The surface this binder covers is a patch of strands and neighbouring loops on a cyclophilin TM1367-like domain-containing protein from a Thermoproteota archaeon. The binder is a nanobody, and each chain is numbered sequentially rather than by an antibody scheme. All structures and binding changes here are computed, and none has been checked by measurement.

Target: MWGLVESVESYLVEVVMPSGKADIEIKRHLSPLTAERLYRNLPKRALVVRDGPKVYLFVEMTSKLEKGRRELRRGEVAFVPSKEALLIALKRMRLPSPVLLLGRVVSGLEVFESAATGQTAHVRRKDEP

Starting binder: QVQLVESGGGLVQAGGSLRLSCAASGSTIDGYLIGWYRQAPGKQREVVATSEDGGSLNYADSVKGRFTISRDNDKNTVDLQMNNLKPEDTADYYCRAIDLSGSDDLPMYWGQGTQVTVSS

Co-folded model of the target and the binder:
Amino acid sequence: MWGLVESVESYLVEVVMPSGKADIEIKRHLSPLTAERLYRNLPKRALVVRDGPKVYLFVEMTSKLEKGRRELRRGEVAFVPSKEALLIALKRMRLPSPVLLLGRVVSGLEVFESAATGQTAHVRRKDEP
Amino acid sequence: QVQLVESGGGLVQAGGSLRLSCAASGSTIDGYLIGWYRQAPGKQREVVATSEDGGSLNYADSVKGRFTISRDNDKNTVDLQMNNLKPEDTADYYCRAIDLSGSDDLPMYWGQGTQVTVSS
């Protein structure tokens, strides 16, 4: 009895920033427990922290152990358990600790390029047709 | 390493004022992003105001013009002056610190909270 309700491969998530909107596609198979928990806890108001090519959205969510990775490509989105935050990678990077890959930005990556510490991001489910 | 203690909460009539204080110990707050958060019963925790060291102050729309955040690095405190309080401001208020001066880890810390009740 797996994914019975709306057996979907991915979720669409919208992030509203002061500069505009971006869409993130979360692929459930990458980190299933974390993806489900994130989606069920939306909407969220998240503090934005910019650290060079890293944009953190502090969603204030706990996660369970899942297999992580230490490399992200430009536009990929991961969950950072120790910070309870989403991380958007603005360029290819290696990380000091494993992160839980969720998916990637599919539109509006430039919105994160202008992200500044102290902003608030609204993270919400995107309506589907 | 950083410990945060909130104080100043209590019961106040609508239209009244309170001043919350967040006192840090174990390390200075130099280089920290300090924020006040609140959580009403049955609701998600939300950011109310933030103070970046040497930088911007930011406020949630629901509190702009009524709340003022102020930082004092010498006293190692960040205060939240709350004026013209409304019943919807009733919540547990938490102080949070994020170390922006450090490495990739961005260490973060929470206080235990102080309760504010605004009666109508």

Initially, the binder's framework meets target Lys44, Arg45 and Glu60, while its CDR3 loop lies across target Tyr56, Phe58 and Lys83. Each mutant is built from, and compared with, the baseline, meaning the best design so far.

Problem: Is D104W, in CDR3, predicted to be tolerated without loss of affinity?

Solution: Yes, and predicted affinity even improves. Asp104 forms a salt bridge with target Lys54 but sits near the like-charged Asp51. Trp104 nestles among target Lys54, Val80, Leu87, Leu95, Pro96 and Val99 and hydrogen-bonds to Ser97. Filling this largely hydrophobic pocket and removing the repulsion probably outweigh the lost bridge. This mutant becomes the baseline.

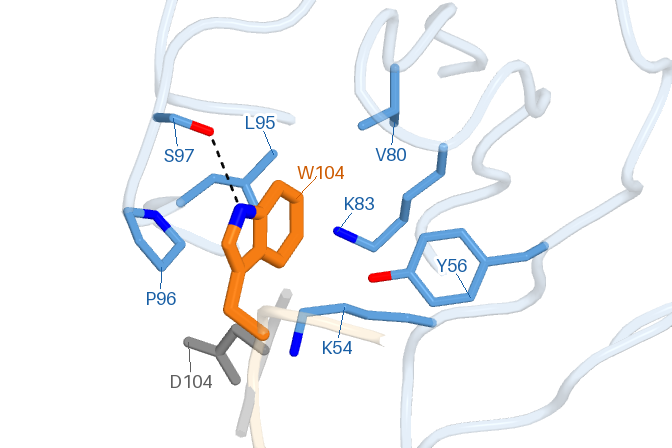
D104W, with the old side chain gray, the new one orange, and target residues including Lys54, Val80, Leu95 and Pro96 blue. Throughout, dashed lines are the polar contacts of just the one model drawn; only those that persist from model to model count as bonds in the text.

Problem: Predict the consequence of T50Y, in CDR2, for target engagement.

Solution: Engagement is predicted to be much weaker. Thr50 grazes target Leu47 and Gly118, whereas Tyr50 presses against Leu47. The ring may be too bulky for this spot.

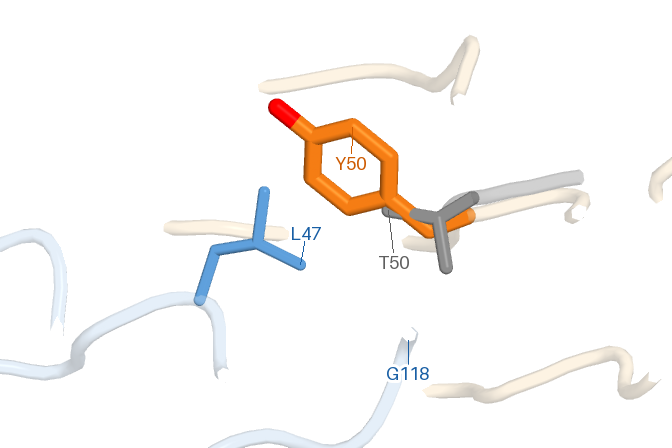
T50Y beside target Leu47 and Gly118.

Problem: Is M108V, in CDR3, bad news for predicted binding?

Solution: Yes, very bad news. Met108 rests against target Phe58 and Lys83. Valine only brushes Phe58, and binder Leu106 also leaves Lys83. Branching next to the backbone may disturb the loop.

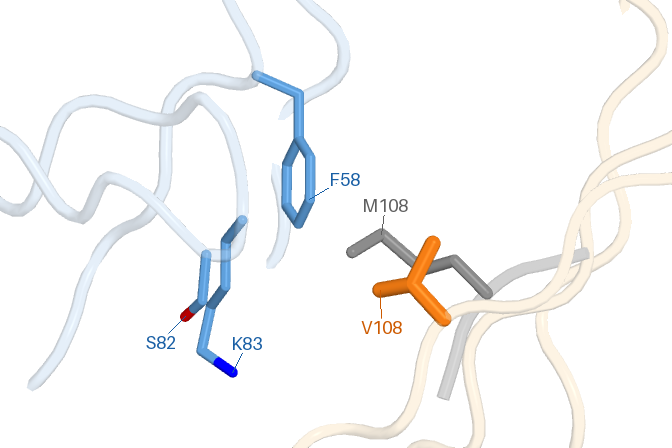
M108V near target Phe58, Ser82 and Lys83.

Problem: Would the CDR3 mutant L100V be expected to bind less well than the baseline?

Solution: No, about as well. Leu100 skims target Val49 and Thr117, while valine settles against Val49. Either hydrophobic side chain seems adequate, and the baseline keeps leucine.

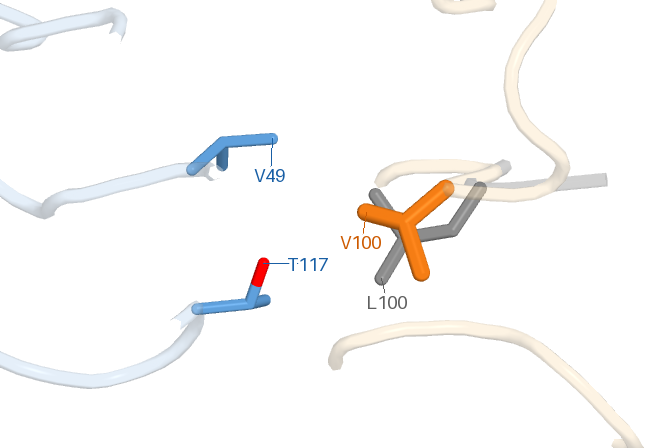
L100V near target Val49 and Thr117.

Problem: Is L33I, in CDR1, tolerated without loss of predicted affinity?

Solution: No, predicted affinity falls. Leu33 leans on target Thr117, but isoleucine makes only glancing contact with Leu47, Thr117 and Gly118. Since the two are isomers, shape probably matters here.

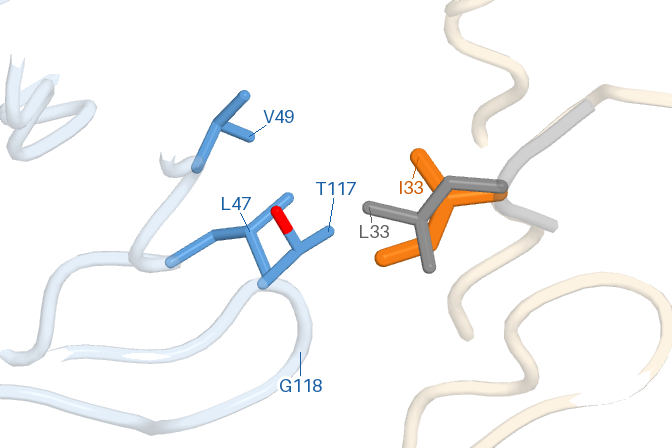
L33I facing target Leu47, Val49, Thr117 and Gly118.

Problem: Predict how W104E affects target engagement.

Solution: Predicted engagement is weaker. Glutamate forms a salt bridge with target Lys54 and a hydrogen bond to Tyr56, but gives up tryptophan's contacts with Val80, Leu87, Leu95 and Val99. Polar bonds apparently cannot make up for leaving the pocket unfilled.

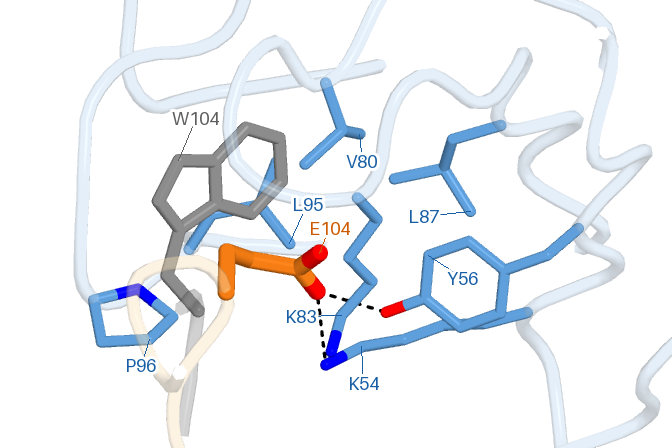
W104E near target Lys54, Tyr56 and Pro96, with the old binder overlaid on the new pose.

Problem: Does M108F spell trouble for binding in the model?

Solution: No, it is neither good nor bad. Phenylalanine keeps methionine's contact with target Lys83 and trades Phe58 for Glu84, apparently an even exchange. The baseline retains Met108.

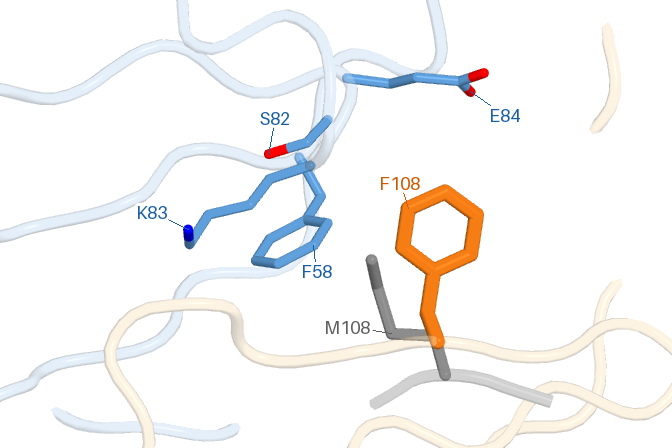
M108F near target Phe58, Lys83 and Glu84.

Problem: Would L33P/N58F, in CDR1 and CDR2, be expected to bind less well than the baseline?

Solution: Yes, far less well, and the model cannot place the binder reliably. In the baseline, Leu33 meets target Thr117 and Asn58 hydrogen-bonds to the backbone of target Gly118. Proline restricts the backbone and phenylalanine cannot supply that bond, so either could be responsible.

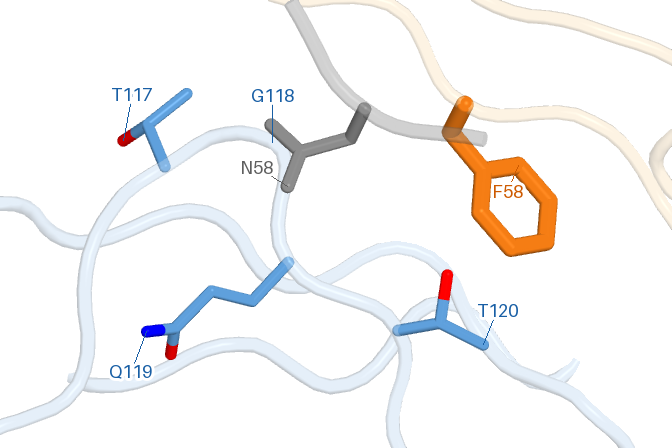
N58F beside target Thr117, Gly118, Gln119 and Thr120.

Problem: Is the CDR2 pair T50S/E52K predicted to be tolerated without loss of affinity?

Solution: Yes, and predicted affinity rises. Ser50 hydrogen-bonds to the backbone of target Gly118, which threonine only grazed. Lys52 lies against target Thr117 as glutamate did, and binder Tyr37 gains a hydrogen bond to target Glu60. Neither swap can be credited alone, and both enter the baseline.

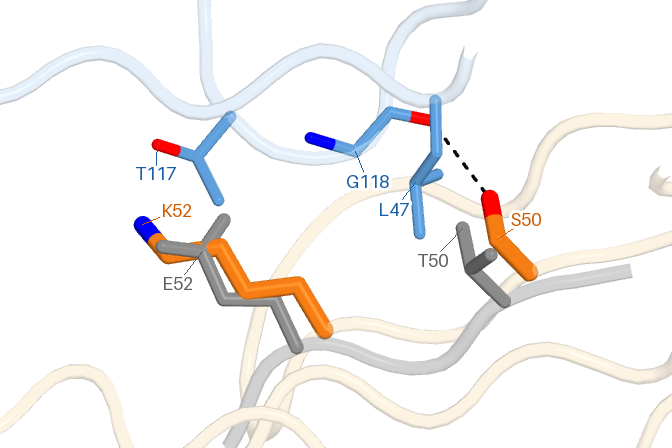
T50S/E52K near target Leu47, Thr117 and Gly118.

Problem: Predict the consequence of L33G/R96Y/I98V/L106Y, in CDR1 and CDR3, for engagement.

Solution: Engagement is predicted to be far weaker, and no dependable arrangement of the complex emerges. The swaps remove Arg96's salt bridge to target Glu60 and alter the side chains covering target Leu47, Phe58 and Tyr56 (Leu33, Ile98 and Leu106, respectively). Their effects cannot be separated.

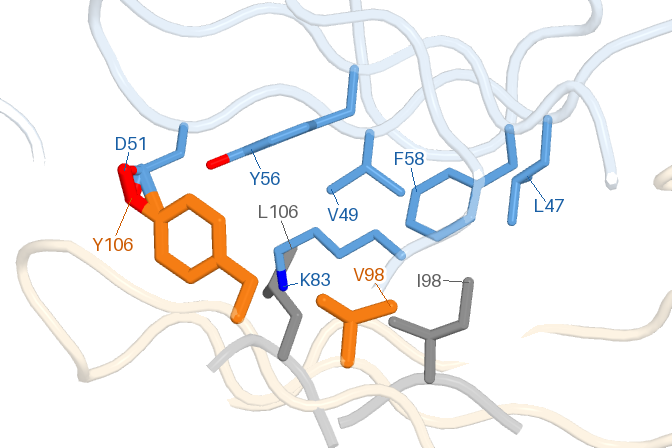
L106Y and I98V near target Val49, Tyr56, Phe58 and Lys83.

Problem: Is W104Y/M108W bad news for predicted binding?

Solution: Yes, the predicted loss is large. Tyr104 keeps target Lys54 and Pro96 but loses Val80, Leu87, Leu95, Val99 and the bond to Ser97. Trp108 only brushes target Ser82 and Lys83, without methionine's contact with Phe58. A poorly filled pocket is a plausible cause, though either swap may contribute.

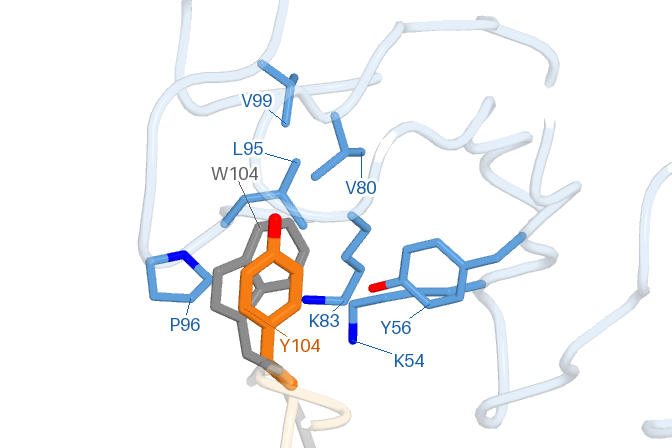
W104Y among target Lys54, Val80, Leu95, Pro96 and Val99.

Problem: Would the CDR2 mutant G55D be expected to bind less well than the baseline?

Solution: No, it is predicted to bind better. Neither glycine nor aspartate makes lasting contact with the target. Elsewhere, binder Asn58 gains a hydrogen bond to target Thr120 and binder Val47 meets target Leu47, while the bonds to target Gly118 disappear. These contacts do not clearly explain the gain, which may be indirect. Asp55 joins the baseline.

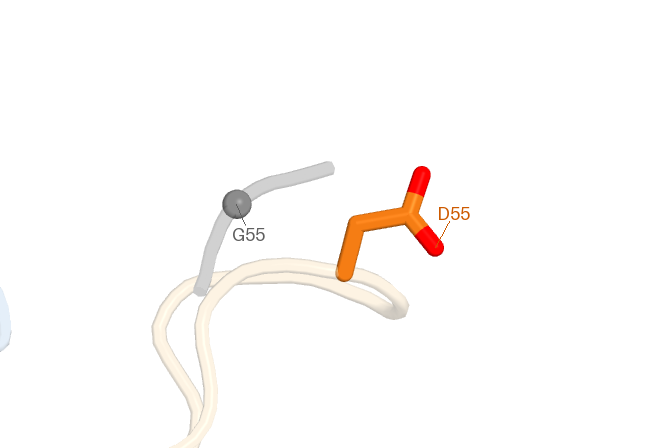
G55D, with the old binder overlaid on the new pose and no target residue close enough to draw.

Problem: Is Y59R/R96N, in CDR2 and CDR3, tolerated without loss of predicted affinity?

Solution: No, predicted affinity drops. Arg59 loses tyrosine's faint contact with target Arg45, and Asn96 loses the salt bridge to target Glu60. Binder Tyr37's bond to Glu60 also goes. Binder Arg45 now pairs with that glutamate, but apparently does not compensate for the two swaps.

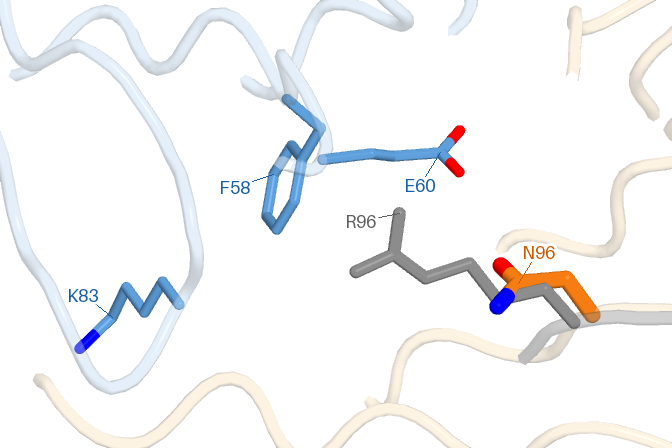
R96N near target Phe58, Glu60 and Lys83.

Problem: Predict what L33M does to target engagement.

Solution: Predicted engagement is much weaker. Methionine keeps leucine's contact with target Leu47 and exchanges Gly118 for Thr117, while binder Trp104 loses its bond to target Ser97. The local contacts hardly explain so large a drop, though the longer chain may shift how the binder sits.

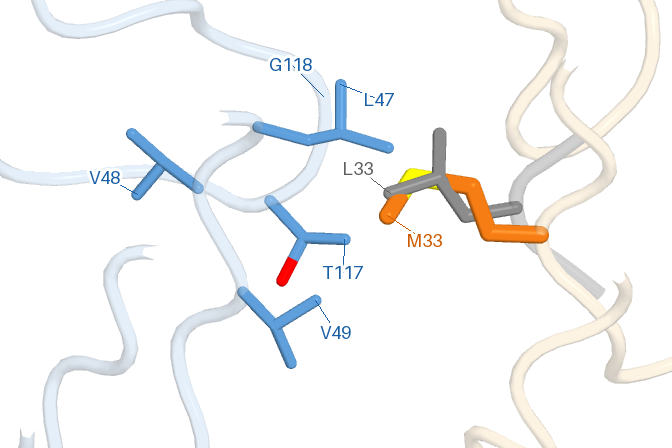
L33M facing target Leu47, Thr117 and Gly118.

Problem: Does K52Q/Y59Q/I98V/S103I, across CDR2 and CDR3, spell trouble for modelled binding?

Solution: Yes, serious trouble. Residue 52 moves from target Thr117 to Leu47, and Gln59 is out of touch with the target. Val98 still meets target Phe58, and Ile103 skims Asp51 rather than Lys83. The binder shifts and loses framework hydrogen bonds to target Asn41 and Lys44, but no single swap can be blamed.

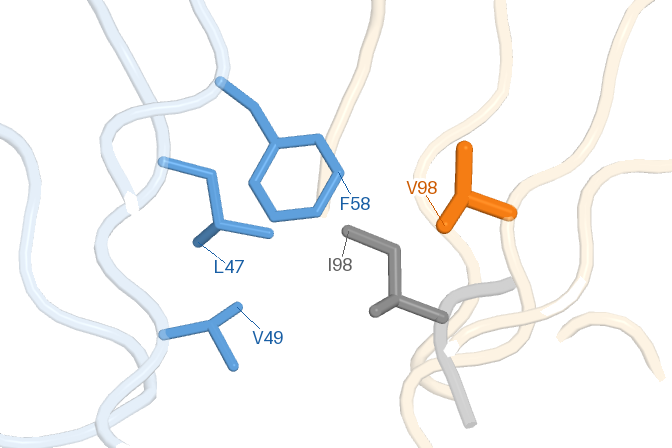
I98V near target Leu47, Val49 and Phe58.

Problem: Would S50T/D99L/S101T/M108S, also across CDR2 and CDR3, be expected to bind less well than the baseline?

Solution: No, it is predicted to bind better. Thr50 rests against target Leu47 and hydrogen-bonds to the Gly118 backbone, both of which serine now only grazes. Residues 99 and 101 stay clear of the target, and Ser108 gives up what has become a marginal contact for methionine. Binder Trp104 adds contact with target Tyr56, and Leu106 regains Lys83, so CDR3 may be better seated. All four swaps carry forward and share the credit.

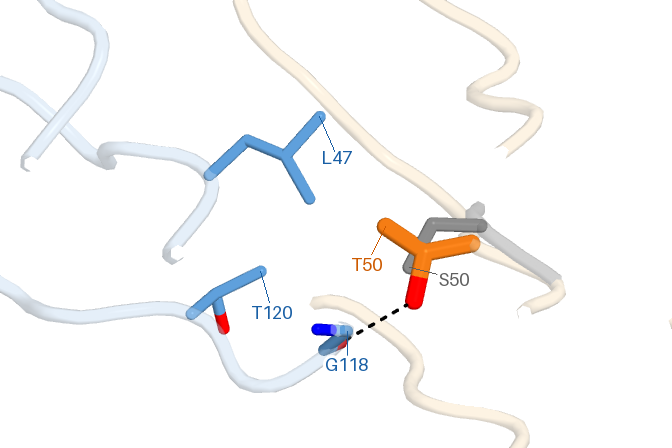
S50T beside target Leu47, Gly118 and Thr120.

Problem: Is W104D predicted to be tolerated without loss of affinity?

Solution: No, predicted affinity falls sharply. Aspartate pairs with target Lys54 and hydrogen-bonds to Tyr56, but all of tryptophan's hydrophobic contacts vanish. As with glutamate, the vacated pocket is the likely cost.

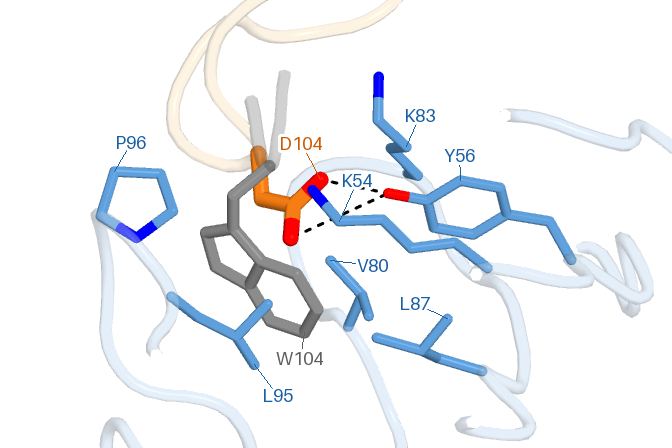
W104D near target Lys54, Tyr56, Val80 and Leu87, with the old binder overlaid on the new pose.

Problem: Predict the consequence of T50S/Y59F/R96M/S103V for engagement.

Solution: Engagement is predicted to be far weaker. Ser50 keeps the bond to target Gly118 but loses contact with Leu47, while the swaps at 59 and 103 involve only marginal contacts. Met96 cannot form the salt bridge to target Glu60, and binder Trp104 loses target Tyr56 and Leu87. The missing bridge is a reasonable suspect, though it is not tested alone.

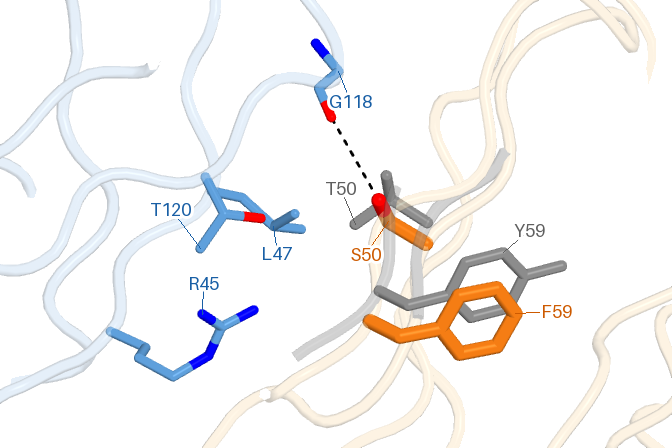
T50S and Y59F near target Arg45, Leu47, Gly118 and Thr120.

The best design overall is the baseline reached with S50T/D99L/S101T/M108S. It differs from the start by E52K/G55D/D99L/S101T/D104W/M108S and is predicted to bind far better, with a confidently modelled interface.

Final binder: QVQLVESGGGLVQAGGSLRLSCAASGSTIDGYLIGWYRQAPGKQREVVATSKDGDSLNYADSVKGRFTISRDNDKNTVDLQMNNLKPEDTADYYCRAILLTGSWDLPSYWGQGTQVTVSS

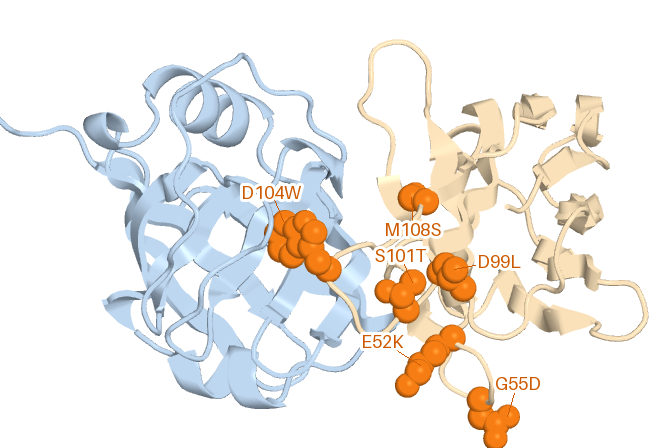
The final complex, with the target pale blue, the binder pale orange and side chains that differ from the start as orange spheres.

Above all, the predictions favor tryptophan at binder position 104, filling the pocket lined by target Val80, Leu87, Leu95, Pro96 and Val99. They favor leucine at 33, against target Leu47, and a small hydroxyl-bearing residue at 50, beside the target's Gly118 backbone. Arg96 appears worth keeping opposite target Glu60, although it is only replaced alongside other swaps. Hydrophobic residues at 98, 100 and 106 cover target Phe58, Val49 and Tyr56, and the binder's framework holds the edge around target Asn41 to Arg45. Asp55 is favored despite making no direct contact, while position 108 accepts methionine, phenylalanine or, in combination, serine. The predictions argue against acidic residues at 104, tyrosine at 50, valine at 108, and even conservative replacements for Leu33.